A phenylalanine in the first helix of the target, a DUF3793 family protein from Bacillota, offers its aromatic ring to a 79-residue minibinder. All structures and outcomes described here are computational predictions, evaluated where the two proteins meet, and none is measured.

Target sequence: MSQEVFELVQGMDLKSIETQIALQCAPLISGLKVSNLLIISAEDEALVRVILRRSGISFFRLLRTGEKVTFLLFRKNPLEAYLKQQEVEAMLAEAGYAELSLGNILSTFQKRYAHYMSAGGRFPHEMGLLLGYPAEDVRGFVENEGKNFLYSGYWKVYADVEEKRRLFQKFENAKETVIQLLSYGVGIQDILDIYKDENEPKQAAV

Starting binder: DDKFKKLLLKILYGNFSPEEIAKKFINFFFQYPDLEKFKKVVKYFKEKGKYKVLEELFDLAKLFLSDDYIVTYYDAKKS

Predicted starting complex, target first:
Amino acid sequence: MSQEVFELVQGMDLKSIETQIALQCAPLISGLKVSNLLIISAEDEALVRVILRRSGISFFRLLRTGEKVTFLLFRKNPLEAYLKQQEVEAMLAEAGYAELSLGNILSTFQKRYAHYMSAGGRFPHEMGLLLGYPAEDVRGFVENEGKNFLYSGYWKVYADVEEKRRLFQKFENAKETVIQLLSYGVGIQDILDIYKDENEPKQAAV
Amino acid sequence: DDKFKKLLLKILYGNFSPEEIAKKFINFFFQYPDLEKFKKVVKYFKEKGKYKVLEELFDLAKLFLSDDYIVTYYDAKKS
Repeated sequence: MSQEVFELVQGMDLKSIETQIALQCAPLISGLKVSNLLIISAEDEALVRVILRRSGISFFRLLRTGEKVTFLLFRKNPLEAYLKQQEVEAMLAEAGYAELSLGNILSTFQKRYAHYMSAGGRFPHEMGLLLGYPAEDVRGFVENEGKNFLYSGYWKVYADVEEKRRLFQKFENAKETVIQLLSYGVGIQDILDIYKDENEPKQAAV
Repeated sequence: DDKFKKLLLKILYGNFSPEEIAKKFINFFFQYPDLEKFKKVVKYFKEKGKYKVLEELFDLAKLFLSDDYIVTYYDAKKS
């Protein structure tokens, strides 16, 4: 984000759940990404579920502690389509995923994520696939042990740097737009409704 | 490096709240991305038992920095 917007955000109520959703998930909200992580205070979980209900965004809890909740937020059909790509399925199988339905992938990853958070060990880098990162960049990361990347932005880039830099700029622009709408008093539910109409056209009103 | 050392000295000799300390580091890493220095900051405050600083640092990092910082944070805390 620009320095001007960064300073604007620091003057906002950063504890507000609307600000939390906007700052963490603007690329997903705008339809540029198929998924995002959302990490919030555990006390806000019920409110997040209410806000996201009927938004067209699905949510799956990866972990809840006494203080924090971690969700994977995603658009179901686009994420399922991405995960069914031949290379992505092959990478999941190589990582030891036996059942490749969305529900089983999420359940398996949830267990691995919780294990990493409690016991340590190797981070489950297949999270990049669940976040919709390009398969070539996730593979490059795994093969290079996170080294030798060509560029680092929202993820470590191993191919097509200029294309991904342009995409990351689109993510930044989406974040700035969502933040500006909030600063003008547009509520997060109205923002979600605007982007829902653009991403999932509604049937004509009766 | 010299800017990072100056930041560390300012924080160590100042009477800043945990929230203010976290904001100063986030402002630094927003302008000068560096996962290894971030890891060192997390390890330092973990070793000093400054858990309120760590909590505030994480809460800002997830908003303003890339997902790599979240992974690096958890990695540093477990060592």

That residue, target Phe6, initially meets binder Asn27, Phe30 and Phe64. The binder's fourth helix also reaches target Gln20, Ile39 and Lys68, while its fifth lies along Tyr116, Met117 and Phe123. Every replacement is made in the binder, and each candidate derives from the running best and is compared with it.

## Candidate 1

Changing isoleucine 70 to glutamate and tyrosine 74 to asparagine gives a large predicted loss. These fifth-helix positions lose their packing against target Ile39 and Met117, respectively, and the binder shifts. Polar side chains probably cover these hydrophobic residues poorly, though neither replacement is isolated.

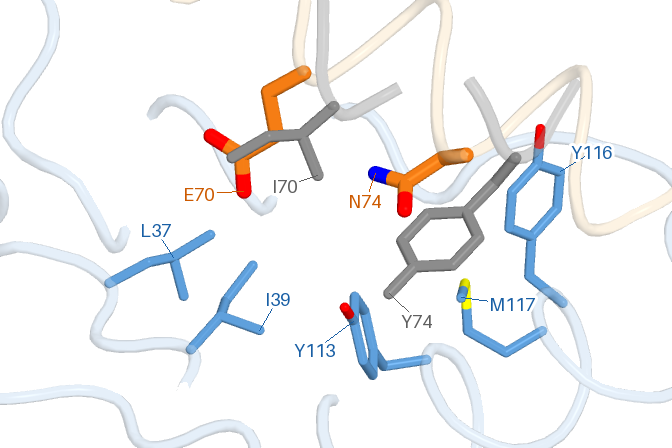
Isoleucine 70 to glutamate and tyrosine 74 to asparagine near target Ile39 and Met117, with old side chains gray, new ones orange and target residues blue. In every panel, a dashed line is a polar contact in that particular model; the text follows the consensus of the predictions, so the two can differ.

## Candidate 2

A predicted gain follows from aspartate 75 to methionine, which is carried forward. The aspartate only grazes target Tyr116, whereas methionine rests against Phe123. A flexible, nonpolar side chain on the fifth helix plausibly suits this aromatic surface better than a charge.

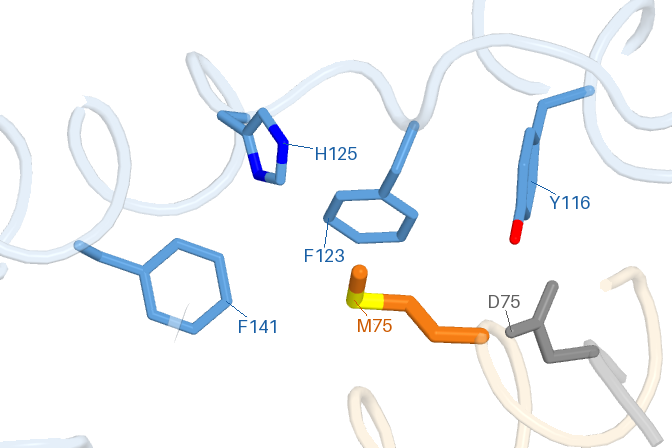
Aspartate 75 to methionine, with target Tyr116, Phe123, His125 and Phe141.

## Candidate 3

Together, aspartate 67 to asparagine and lysine 78 to glycine produce a predicted loss. At one end of the fifth helix, packing against target Tyr154 fades. At the other, glycine gives up lysine's contacts with target Tyr116 and Met117, including a hydrogen bond. Either change could be responsible.

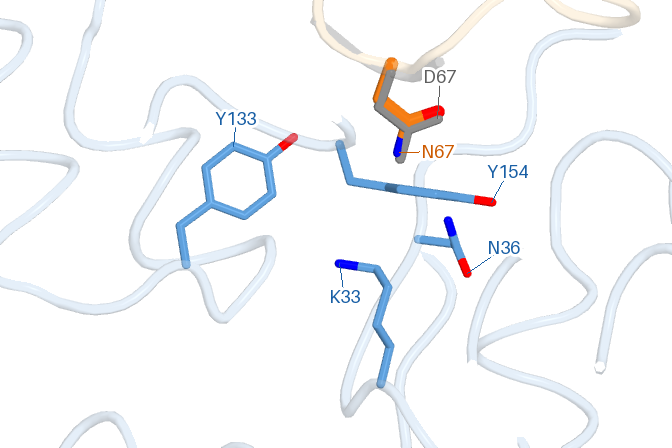
Aspartate 67 to asparagine, with target Asn36, Tyr133 and Tyr154.

## Candidate 4

The replacement of phenylalanine 30 to methionine, in the second helix, causes a large predicted loss. Methionine still reaches target Met1 and Phe6 but misses Gln3, and binder Asn27 loses its hydrogen bond to target Gln10. This patch appears to need a broad, rigid ring as well as hydrophobicity.

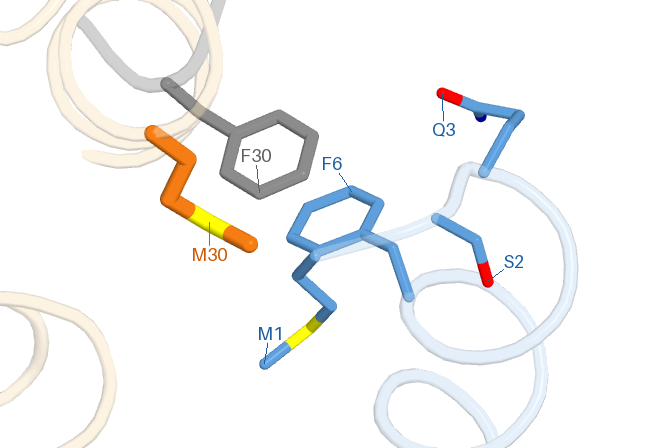
Phenylalanine 30 to methionine, with target Met1, Gln3 and Phe6.

## Candidate 5

Pairing lysine 23 to leucine with glutamine 31 to isoleucine brings a large predicted loss. In the second helix, Leu23 brushes target Gln10 where lysine had no lasting contact. Ile31 cannot form glutamine's hydrogen bond to target Gln3, a possible source of the loss.

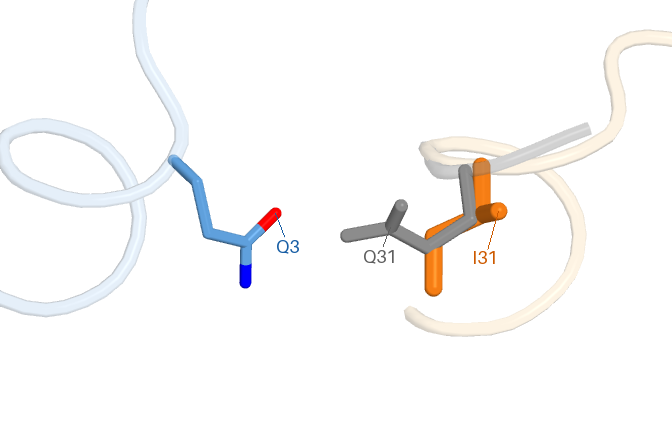
Glutamine 31 to isoleucine, with target Gln3.

## Candidate 6

With aspartate 68 to glycine and valine 71 to isoleucine, the predicted loss is large. Glycine keeps a backbone hydrogen bond to target Tyr154 but forfeits the bonds to Ser152 and Gly153, and it may loosen the binder's fifth helix. Ile71 retains target Phe123 and adds Tyr133.

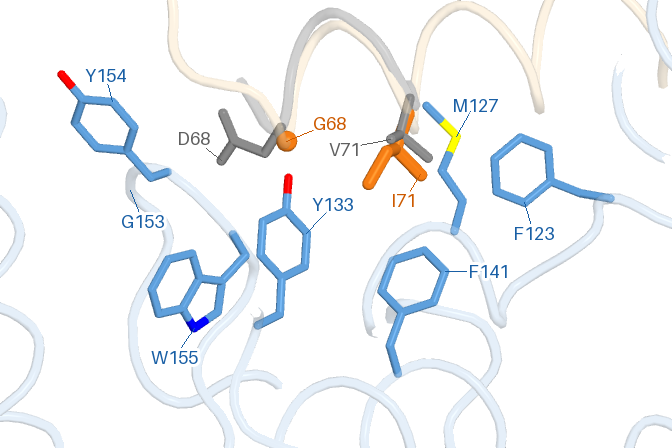
Aspartate 68 to glycine and valine 71 to isoleucine, with target Phe123, Tyr133, Gly153 and Tyr154.

## Candidate 7

Changing tyrosine 74 to glutamine leaves the prediction about level, so tyrosine stays. Glutamine preserves the packing against target Met117 and hydrogen-bonds to Tyr113. Because the shorter asparagine in candidate 1 loses contact, reach may matter more here than aromaticity.

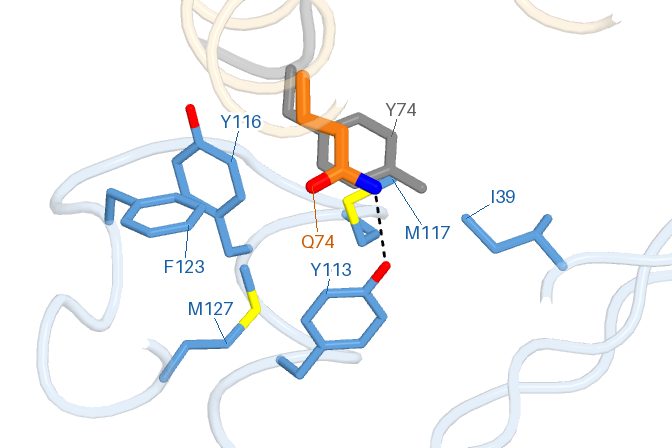
Tyrosine 74 to glutamine, with target Tyr113, Tyr116 and Met117.

## Candidate 8

Leucine 35 to valine and lysine 78 to phenylalanine yield a predicted gain, and both enter the running best. Position 35, in the third helix, remains at the fringe of target Ser152 and Lys156. Phe78 loses lysine's hydrogen bond but still lies against target Tyr116 and Met117, plausible partners for a ring. Binder Asp68 also gains a salt bridge to target Lys156, and neither replacement can be credited alone.

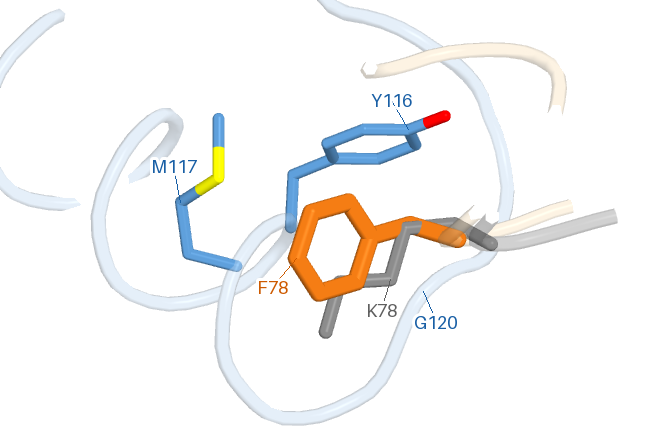
Lysine 78 to phenylalanine, with target Tyr116, Met117 and Gly120.

## Candidate 9

On its own, lysine 23 to leucine makes no appreciable predicted difference and is not retained. Leucine again only skims target Gln10. This points to the replacement of binder Gln31 as the cost in candidate 5, although the running best has since changed.

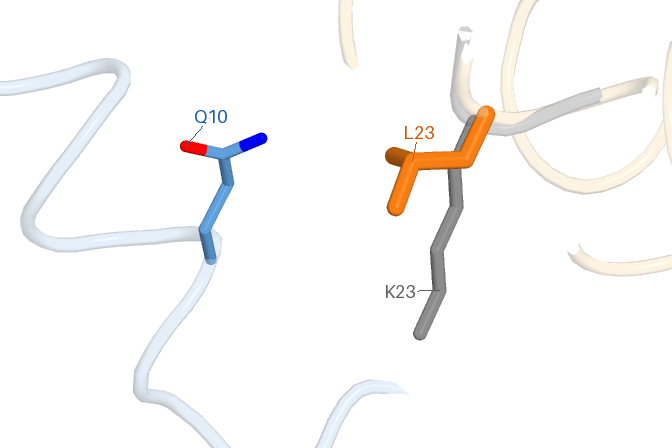
Lysine 23 to leucine, with target Gln10.

## Candidate 10

The prediction holds steady with phenylalanine 64 to valine and serine 66 to threonine, and neither is kept. In the fourth helix, the smaller Val64 retains target Met1 and Phe6 but loses Val9, Gln10 and Leu14. In the adjoining binder loop, Thr66 preserves a hydrogen bond to target Gly153 and adds packing there and against Tyr154. The effects may cancel.

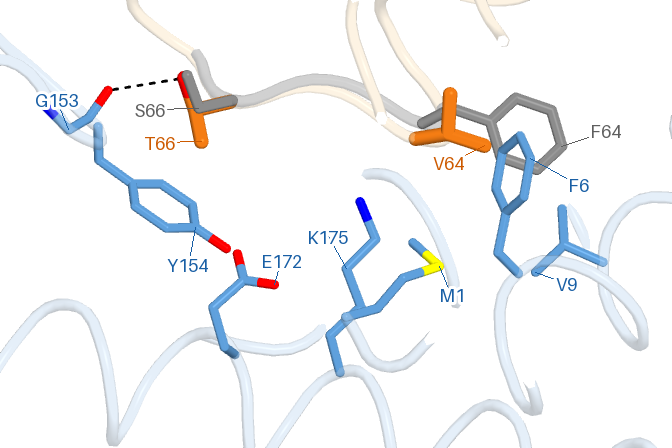
Phenylalanine 64 to valine and serine 66 to threonine, with target Phe6, Val9, Gly153 and Tyr154.

## Candidate 11

Combining phenylalanine 64 to tyrosine with aspartate 68 to arginine leads to a large predicted loss. Tyrosine keeps the ring's contacts apart from target Met1. Arginine still hydrogen-bonds to the target loop at Ser152, but the salt bridge to Lys156 disappears. Charge reversal beside that lysine seems the likelier cause.

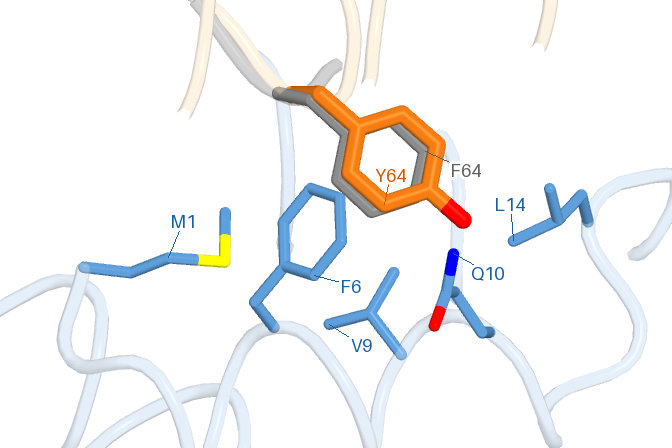
Phenylalanine 64 to tyrosine, with target Met1, Phe6, Val9, Gln10 and Leu14.

## Candidate 12

For phenylalanine 58 to tyrosine plus aspartate 68 to arginine, the result is a large predicted loss. Beforehand, Phe58 contacts target Ile39 and Asp68 pairs with target Lys156. The new binder cannot be placed reliably, so contacts cannot explain the outcome, though Arg68 is shared with candidate 11.

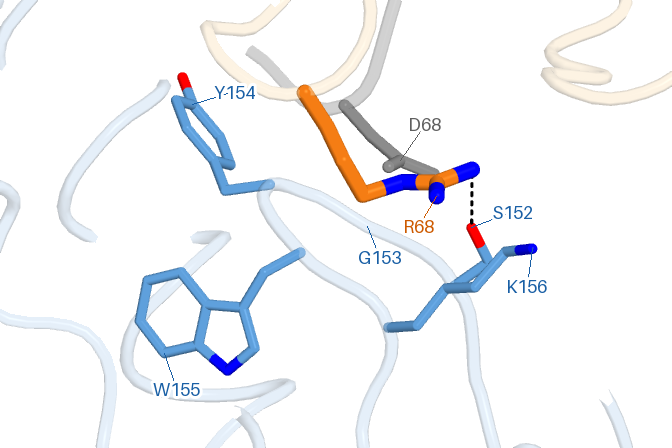
Aspartate 68 to arginine, with target Ser152 through Lys156.

## Candidate 13

Glutamate 36 to isoleucine and serine 66 to glutamate deliver a predicted gain and are both carried forward. Previously disengaged, position 36 now meets target Phe149, as does binder Val35. Glu66 trades serine's hydrogen bond for packing against target Gly153 and Tyr154, while approaching the like charge of Glu172. The added nonpolar contact may outweigh that repulsion, but the separate contributions are unresolved.

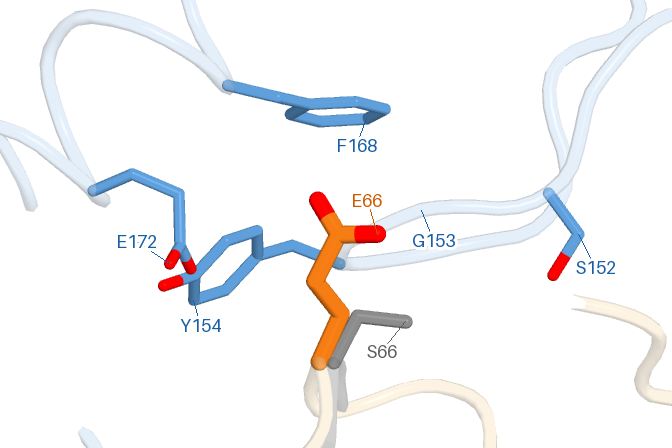
Serine 66 to glutamate, with target Gly153, Tyr154 and Glu172.

## Candidate 14

Aspartate 34 to asparagine with valine 71 to isoleucine is predicted to be neutral, and the running best stands. Loop position 34 makes no lasting target contact either way, while Ile71 keeps target Phe123 and adds Met127. This tolerance suggests that Gly68 drives the loss in candidate 6.

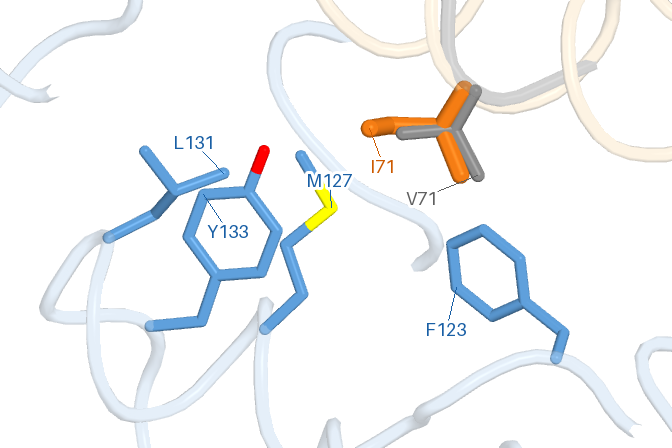
Valine 71 to isoleucine, with target Phe123, Met127 and Tyr133.

## Candidate 15

Changing phenylalanine 64 to valine and leucine 65 to threonine incurs a large predicted loss. The binder shifts, leaving Val64 against only target Met1, and Thr65 loses leucine's faint contact with target Lys175. Since Val64 is tolerated in candidate 10, the cause may be Thr65, or the loss of the ring amid different neighbors.

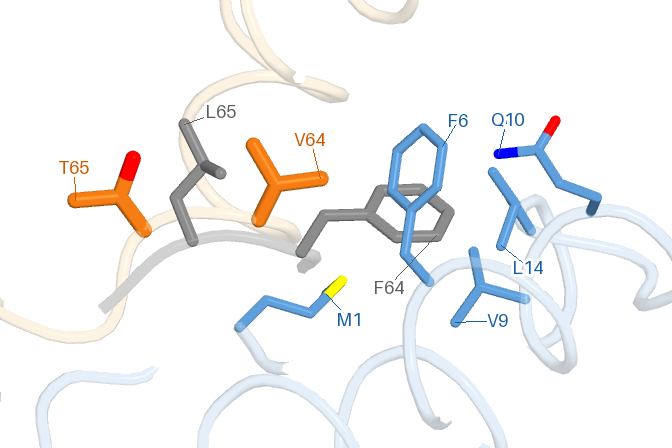
Phenylalanine 64 to valine and leucine 65 to threonine, with target Met1, Phe6, Val9 and Leu14.

## Candidate 16

Asparagine 27 to lysine and phenylalanine 64 to tyrosine leave the prediction essentially unchanged and are not adopted. Lys27 loses the hydrogen bond to target Gln10 and most contact with Phe6. Tyr64 keeps phenylalanine's partners and adds target Met1, which supports Arg68 as the likely liability in candidate 11.

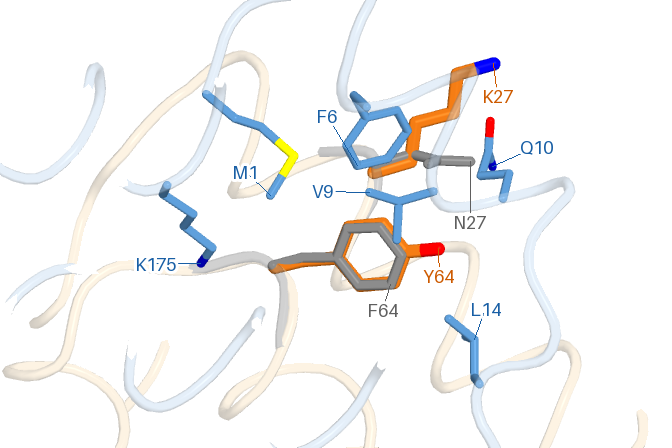
Asparagine 27 to lysine and phenylalanine 64 to tyrosine, with target Met1, Phe6 and Gln10.

## The resulting design

Candidate 13 is the overall best, with a large predicted gain over the start and a confidently modelled interface. It carries leucine 35 to valine, glutamate 36 to isoleucine, serine 66 to glutamate, aspartate 75 to methionine and lysine 78 to phenylalanine.

Final binder: DDKFKKLLLKILYGNFSPEEIAKKFINFFFQYPDVIKFKKVVKYFKEKGKYKVLEELFDLAKLFLEDDYIVTYYMAKFS

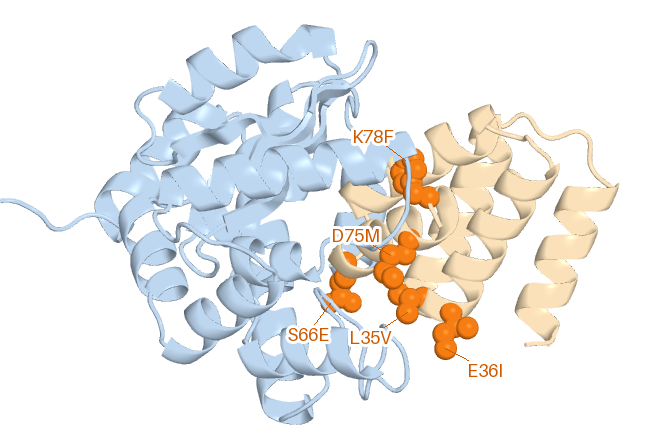
The final complex, with the target pale blue, the binder pale orange and side chains that differ from the start as orange spheres.

The predictions favor nonpolar coverage of the target's aromatic patches. Binder Phe30 and Phe64 meet target Phe6, with the ring more clearly needed at position 30. Binder Val71 and Met75 cover target Phe123, and position 74 suits a side chain long enough to reach target Met117. Paired replacements also support binder Phe78 against target Tyr116, and binder Val35 and Ile36 against target Phe149.

Among polar contacts, the predictions favor binder Asp68 beside target Ser152 and Lys156, and binder Gln31 as a hydrogen-bond partner for target Gln3. In the binder, they argue against methionine at position 30 and, on evidence from paired replacements, against isoleucine at 31, glycine or arginine at 68, and the combinations Glu70 with Asn74, Asn67 with Gly78, and Val64 with Thr65.